# Designing a minibinder against NinB

The target, recombination protein NinB from Sphingobacterium, poses a problem of mixed chemistry. Its site sets aromatic side chains among acids and bases, so a binder must cover nonpolar surface while accommodating both kinds of charge. The starting design is a 69-residue minibinder with three helices.

Target sequence: MGLIYFGSVMDGALKIRNKNALVLDLQSLEGKEIEIRISKKKKTRSNEQNRYYWGVVVPIVKQGLIDAGYSREKINNSEIIHELLKSMFCPKEELINEDTGEILVLPPTTTSNSTSQMMDYFEDIKRWCAENLGVYIPEPNEQTSLFVD

Starting design: MKKYKLNKPYTKEELLDLFDEGMDKLAERRGMSEDEKNWMGDYYRDRLEAAPDENAAAYLEEVMNDDLG

The two are predicted to dock like this:
Amino acid sequence: MGLIYFGSVMDGALKIRNKNALVLDLQSLEGKEIEIRISKKKKTRSNEQNRYYWGVVVPIVKQGLIDAGYSREKINNSEIIHELLKSMFCPKEELINEDTGEILVLPPTTTSNSTSQMMDYFEDIKRWCAENLGVYIPEPNEQTSLFVD
Amino acid sequence: MKKYKLNKPYTKEELLDLFDEGMDKLAERRGMSEDEKNWMGDYYRDRLEAAPDENAAAYLEEVMNDDLG
């Protein structure tokens, strides 16, 4: 339930990201006893999935949307492409008002997907791109021209 | 038009710090969760770290303009 900071250990020393925020948080804790927990950063996605998604899938979808006529200015950022894909293909939770039947759709979760869920996510994206943009996203073993320049 | 431009030579350690700063700003601007920030950020950070030193500055400028822009 405490504050969370990320960092690394180099030569036995702790290097913390976002030191200015840390200083401010420590000021608010002045004079108090604190508990510090340090753990290895968890990784929920394989390096191969990470490279495929950000290095192959996202760039191809971005270019496919540009070629289809969407404004480059609006989709210039890879994070925007990610949010679009997540909105379209990540599972959504629904809240149902049992009295009226009204449904509220919650935003897609930011919880990390399992390897199997990530494969399903990629398959949905590949299918949509082929059907709606006429764009082929290569399998992880097929990437070629995207990295030639 | 590119907006991010480095104004002097930087070491790779300094370039990684500049990237972390840029990623923090993007996450704040876009309301990214820590998980999504790390997912995207770790990919680009790993590539910057692996880049040859003579290419790292150009790579950072490209990423800051084309992926984090």

All structures and binding effects here are computed, not measured. Each mutant is made from the working design, the best so far, and compared with it. Changes always refer to the binder.

## 1. E62K and D66E

In helix 3, Glu62 has no lasting target contact, while Asp66 grazes the target's Lys62, Asn76 and Asn77. What do E62K and D66E do to binding?

Result: They enhance predicted binding, and both enter the working design. Contacts at these positions stay the same and do not explain the gain.

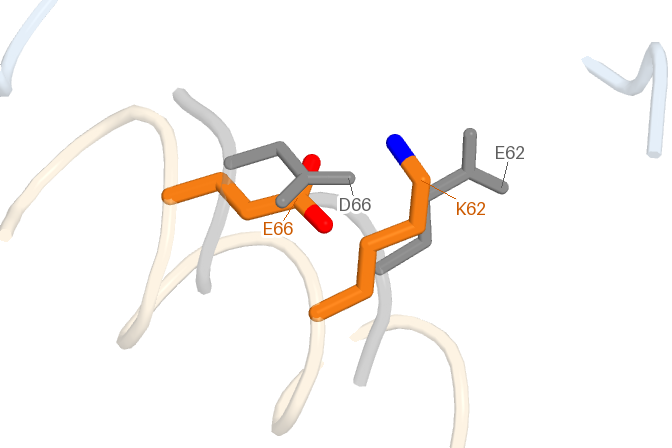
D66E and E62K, with old side chains gray and new ones orange; target residues, blue in the close-ups, are too distant to appear here. Only one of the repeated predictions is pictured each time, with dashes for its possible hydrogen bonds; the discussion ignores those that don't recur across predictions.

## 2. L68F

Leu68, in the binder's tail, brushes the target's Asn77. Would L68F be worth keeping?

Result: No, predicted binding declines. The ring only skims Asn77 and Glu79, and although new contacts form elsewhere, the binder's Glu36 loses its salt bridge to Lys86. The rigid bulk may shift the fit.

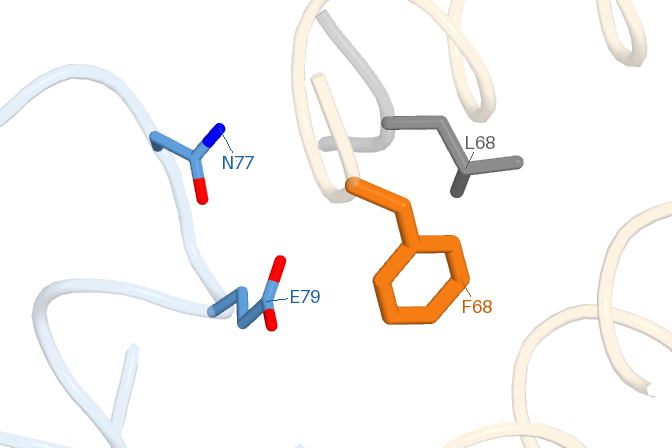
L68F beside target Asn77 and Glu79.

## 3. W39L, D42W and Y43V

In helix 2, Trp39 lies against the target's Arg45, Asn50, Tyr53, Trp54, His82 and Met118. Asp42 pairs with target Arg17 and Lys41, and Tyr43 rests on Arg51, Trp54 and Gly55. Is the W39L, D42W and Y43V mutant worse than the working design?

Result: Yes, it is predicted to be far worse, with no reliable binding arrangement. Shrinking two aromatics and removing an acid probably strips away too much, though the effects cannot be separated.

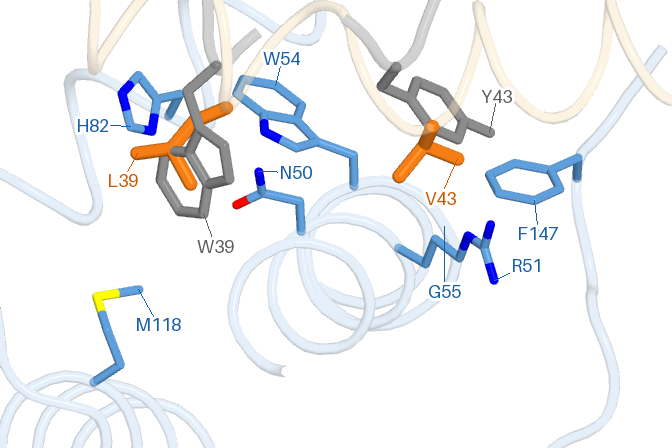
W39L and Y43V near target Asn50, Arg51, Trp54 and His82.

## 4. E36G and R45K

In helix 2, Glu36 hydrogen-bonds to the target's His82 and pairs with Lys86, close to the like-charged Glu83. The binder's Arg45 leans on target Arg17, another like charge. How do E36G and R45K affect binding?

Result: They severely impair predicted binding, leaving the binder's placement uncertain. Glycine removes the side chain and may loosen the helix, but lysine could also contribute.

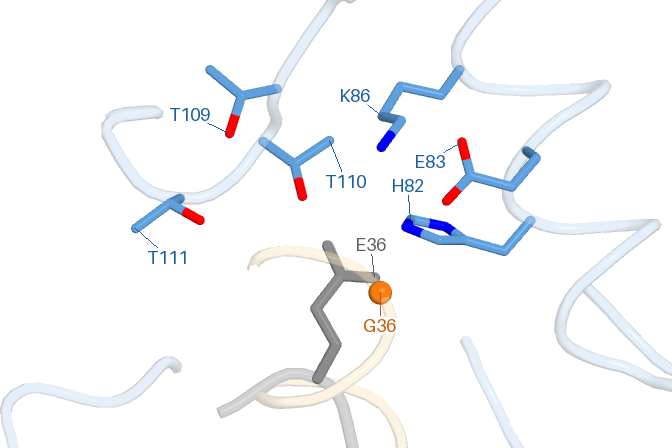
E36G near target His82, Glu83 and Lys86.

## 5. E36V, N38H and L68M

Glu36 engages the target's His82 and Lys86, Asn38 in helix 2 touches Phe6, and Leu68 grazes Asn77. Would adopting E36V, N38H and L68M help?

Result: Not especially; predicted binding barely changes, and they are set aside. Val36 rests on His82, while His38 and Met68 keep the old contacts. The Lys86 salt bridge therefore looks dispensable here.

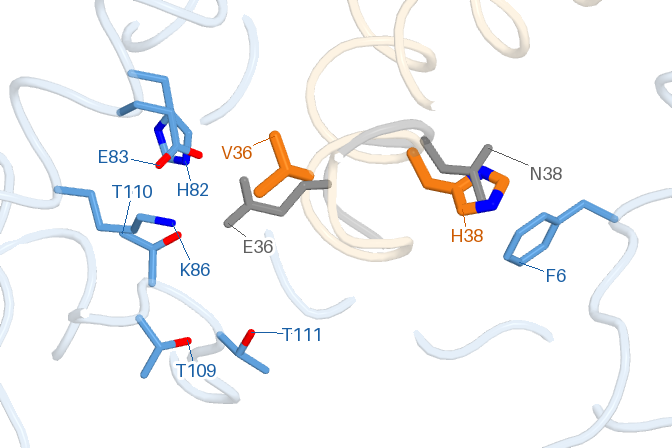
E36V and N38H with target Phe6, His82 and Lys86.

## 6. D35N and R47K

In helix 2, Asp35 forms a salt bridge with the target's Arg45 and a hydrogen bond with Thr111. Arg47 has no regular partner. Does the D35N and R47K mutant bind less well?

Result: Yes, much less well in the prediction, which yields no trustworthy complex. Asparagine keeps aspartate's shape but drops its charge, making the lost ion pair a plausible, unisolated cause.

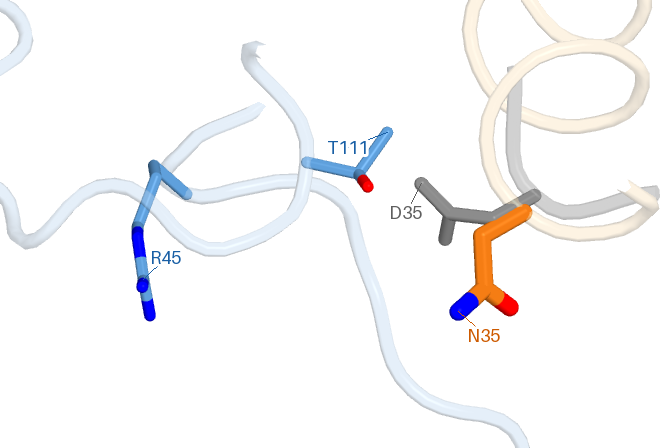
D35N beside target Arg45 and Thr111.

## 7. E13D

Glu13, in helix 1, pairs with the target's Lys19. What does E13D do to binding?

Result: It leaves predicted binding essentially unchanged and is not kept. The shorter acid pairs with target Lys15 instead, apparently an even trade.

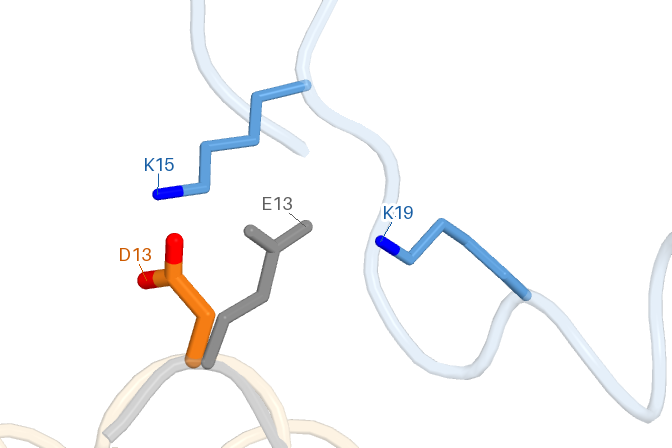
E13D with target Lys15 and Lys19.

## 8. L26F, M32R and R47K

Leu26 in helix 1 skims the target's Asn77 and Glu79, Met32 in the following loop lies on Glu79, and Arg47 has no stable contact. Are L26F, M32R and R47K worth adopting?

Result: No, predicted binding falls. Phe26 meets Glu79, and Lys47 remains unpartnered. Arg32 pairs with Glu79 and Glu83 but approaches the positive Lys86, while the binder's Trp39 loses touch with His82. Repulsion and a shifted fit may outweigh the new salt bridges.

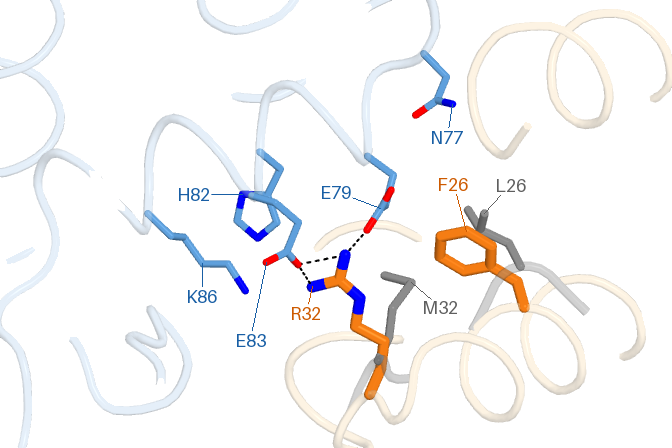
M32R and L26F near target Glu79, Glu83 and Lys86.

## 9. W39M

Trp39 spans six target residues, including Tyr53, Trp54 and His82, and its backbone hydrogen-bonds to Asn50. Is the W39M mutant worse than the working design?

Result: Yes, it is predicted to be worse. Methionine keeps the backbone bond but lies against Trp54 alone, and the binder's Asp35 loses its salt bridge. In this setting, the slimmer side chain probably leaves too much uncovered.

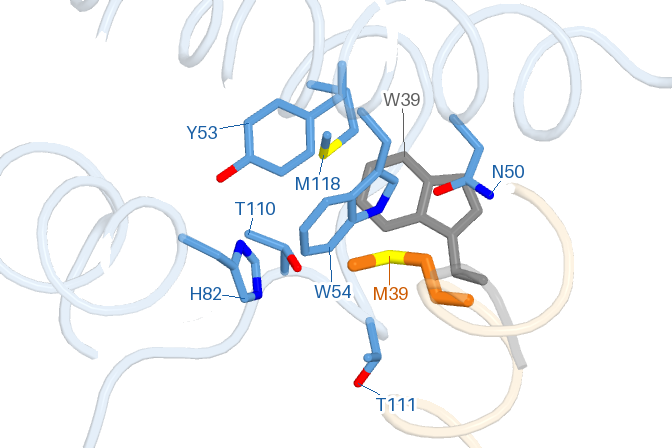
W39M among target Asn50, Tyr53, Trp54 and His82.

## 10. G69A

The binder's last residue, Gly69, hydrogen-bonds through its backbone to the target's Asn77. How does G69A affect binding?

Result: Predicted binding holds about level, and glycine stays. Alanine makes the same bond, which needs no side chain.

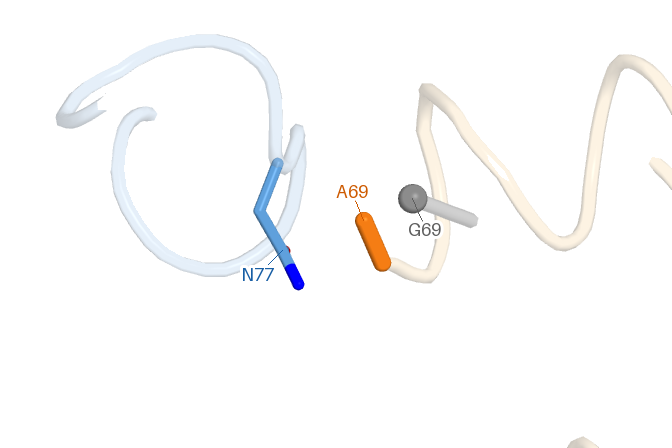
G69A beside target Asn77.

## 11. L26T, D35Y and R47M

Leu26 brushes the target's Asn77 and Glu79, Asp35 engages its Arg45 and Thr111, and Arg47 lacks a consistent partner. Would L26T, D35Y and R47M be worth keeping?

Result: No, predicted binding drops sharply, and no convincing arrangement emerges. As in mutant 6, position 35 loses its charge, which suggests the acid matters. Both mutants also replace Arg47, however.

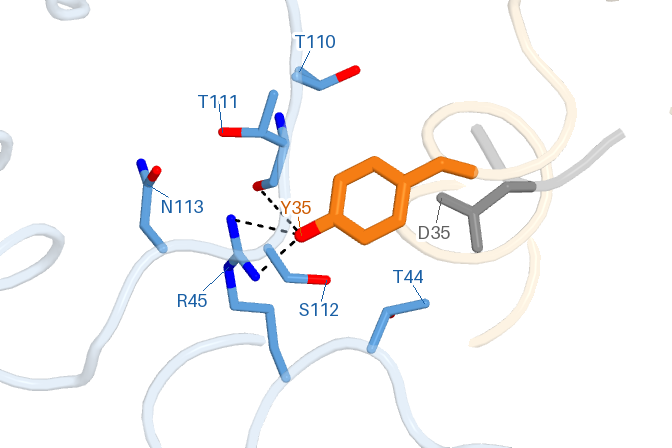
D35Y near target Arg45, Thr110 and Thr111.

## 12. D67H

Asp67, ending helix 3, hydrogen-bonds to the target's Ser78 through both backbone and side chain. Is the D67H mutant the weaker binder?

Result: Yes, it is predicted to be weaker. Histidine still bonds to Ser78, but its backbone now pairs with Glu79, Glu66 takes over the Ser78 backbone bond, and Gly69 releases Asn77. This one-residue slip may seat the tail less well.

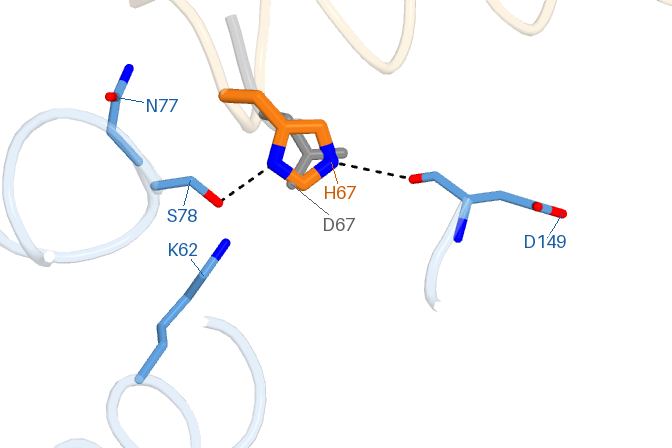
D67H near target Lys62, Asn77, Ser78 and Asp149.

## 13. D24W, Y43D and A50P

Asp24 in helix 1 hydrogen-bonds to the target's Asn18. In helix 2, Tyr43 covers target Arg51, Trp54 and Gly55, while Ala50 has no steady contact. What do D24W, Y43D and A50P do to binding?

Result: They greatly impair predicted binding, with no dependable placement. Any could be responsible: tryptophan replaces a polar contact, aspartate puts charge where a ring lay, and proline disrupts helices.

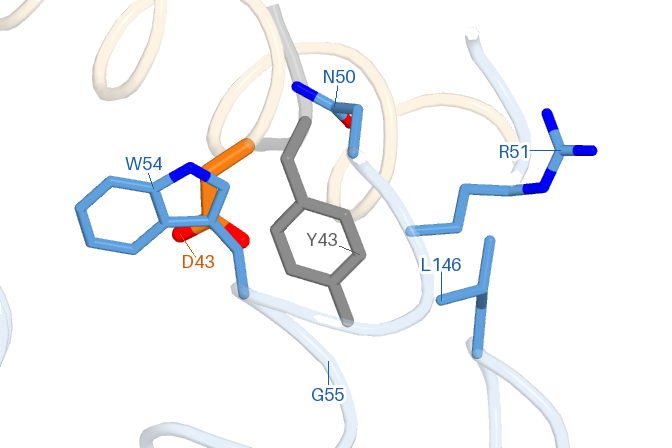
Y43D laid onto the earlier design's pose, near target Arg51, Trp54 and Gly55.

## 14. E21D, D42E and Y43H

Glu21 in helix 1 hydrogen-bonds to the target's Asn20, Asp42 pairs with Arg17 and Lys41, and Tyr43 lies across Arg51, Trp54 and Gly55. Would E21D, D42E and Y43H be useful additions?

Result: No, predicted binding declines. Asp21 merely grazes Asn18, Glu42 keeps only Lys41, and His43 touches only Trp54. These conservative changes each give up contacts, and the losses probably add up.

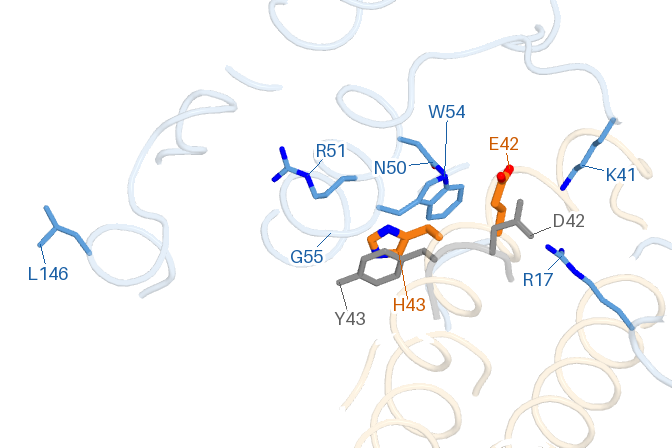
Y43H and D42E with target Arg17, Lys41, Arg51 and Trp54.

## 15. E21V, E36D and R47Y

Glu21 bonds to the target's Asn20, Glu36 engages His82 and Lys86, and Arg47 has no lasting contact. Is the E21V, E36D and R47Y mutant worse than the working design?

Result: No, they are predicted to be comparable, and the working design stands. Asp36 keeps both partners, while Val21 and Tyr47 find none. Neither Glu21 nor Arg47 seems essential, which strengthens the case that losing Asp35 hurt mutants 6 and 11.

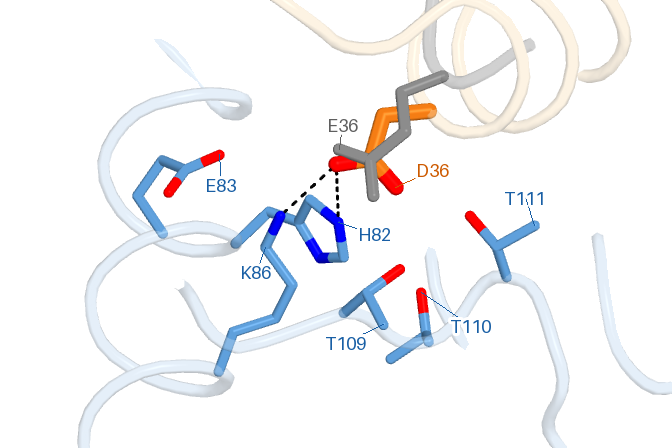
E36D beside target His82, Glu83 and Lys86.

## 16. E36D, W39M and R45W

Glu36 holds the target's His82 and Lys86, Trp39 covers the patch around Trp54, and the binder's Arg45 sits against the like-charged Arg17. How do E36D, W39M and R45W affect binding?

Result: They enhance predicted binding, and all three are carried forward. Asp36 keeps its partners, Met39 touches Tyr53, and Trp45 lies against Arg17. Elsewhere, the binder's Glu13, Asp17 and Glu49 gain contacts with target Met10, Lys15 and Ser8, respectively.

W39M alone was unfavorable and E36D appeared in a neutral mutant, so R45W is the likeliest contributor, though it is never isolated. A ring against arginine would replace repulsion with a favorable cation–π contact.

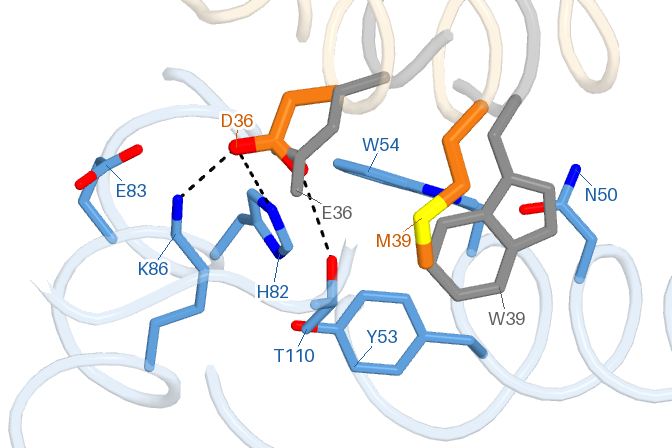
W39M and E36D near target Tyr53, Trp54, His82 and Lys86.

## 17. E49I and E66I

Glu49 in helix 2 now hydrogen-bonds to the target's Ser8, and Glu66 rests on Asn76. Would E49I and E66I be worth keeping?

Result: No, predicted binding deteriorates badly, and the modelled complex becomes unreliable. Both changes put a greasy side chain beside a polar partner, and either may be costly.

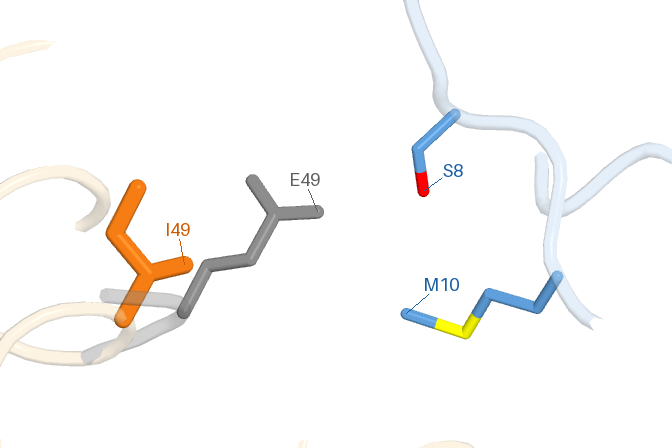
E49I laid onto the earlier design's pose, beside target Ser8 and Met10.

## 18. N7D and E66D

Asn7, in the binder's opening loop, has no regular target contact, and Glu66 touches the target's Asn76. Is the N7D and E66D mutant worse?

Result: No, the prediction is about the same, and neither change is kept. Asp7 remains unpartnered, while Asp66 bonds to Asn76 through its backbone. Either acid seems acceptable at position 66.

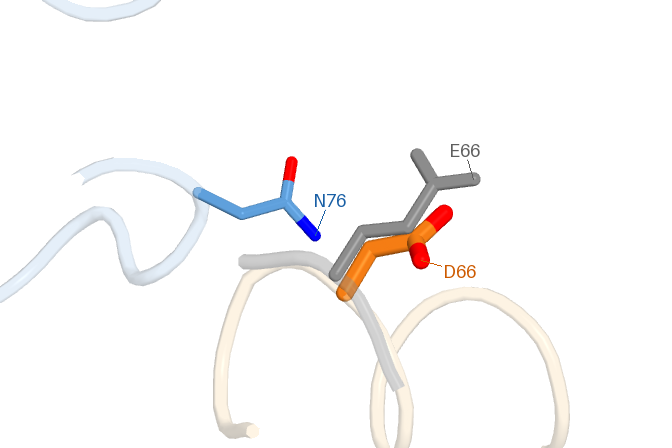
E66D beside target Asn76.

## 19. D67Y

Asp67 hydrogen-bonds to the target's Ser78 and now also pairs with the target's Lys62. What does D67Y do to binding?

Result: It enhances predicted binding and is adopted. Tyrosine gives up the salt bridge but lies against Pro59 and the target's last residue, Asp149. It preserves the Ser78 backbone bond that histidine lost. The binder's Tyr43 and Arg47 also engage Asp149, so the ring may help hold the target's tail, aided by the removal of a nearby negative charge.

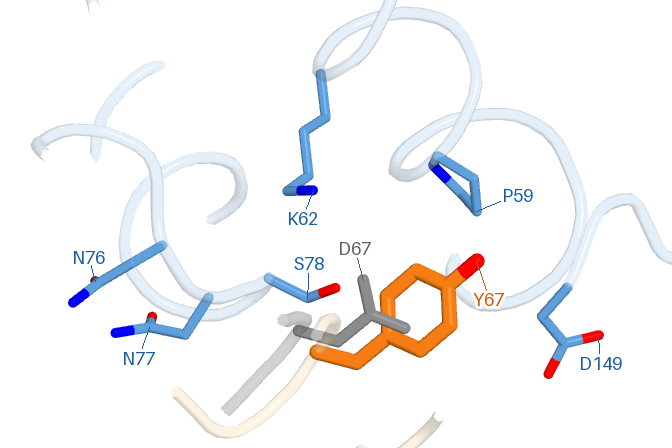
D67Y among target Pro59, Lys62, Ser78 and Asp149.

## The final design

Mutant 19 is the overall best, carrying E36D, W39M, R45W, E62K, D66E and D67Y. It is predicted to bind far better than the starting design, with a confidently modelled interface.

Final design: MKKYKLNKPYTKEELLDLFDEGMDKLAERRGMSEDDKNMMGDYYWDRLEAAPDENAAAYLEKVMNEYLG

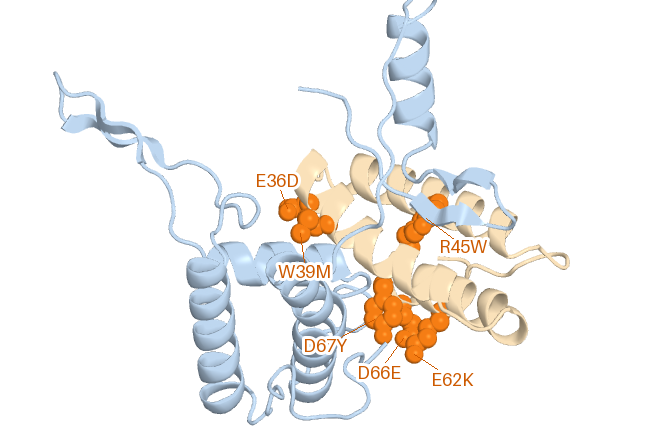
The final complex, with the target pale blue, the binder pale orange and side chains that differ from the start shown as orange spheres.

## What does this target want from a binder?

The predictions favor an interface centered on helix 2, with aromatics well placed: Tyr43 over the target's Arg51, Trp54 and Gly55, Trp45 along Gly7 and Lys15 to Arg17, and, from helix 3, Tyr67 against Pro59 and Asp149. Position 39 suits a large nonpolar side chain, with methionine succeeding only alongside E36D and R45W.

Polar contacts surround these rings. The models favor keeping the binder's Asp35 by target Thr111, Asp42 by Arg17 and Lys41, and Glu49 by Ser8, although the evidence comes from combined changes. An acid at 36 complements His82 and Lys86, but valine appears tolerable. Position 66 accepts either acid, and the binder's tail should keep its backbone bond from position 67 to Ser78.

The predictions discourage shrinking Tyr43, neutralizing Asp35, putting glycine or proline into helix 2, and making positions 49 and 66 both greasy. They also disfavor histidine at 67 and phenylalanine at 68: a ring seems to help only where it finds surface to cover without displacing its neighbors.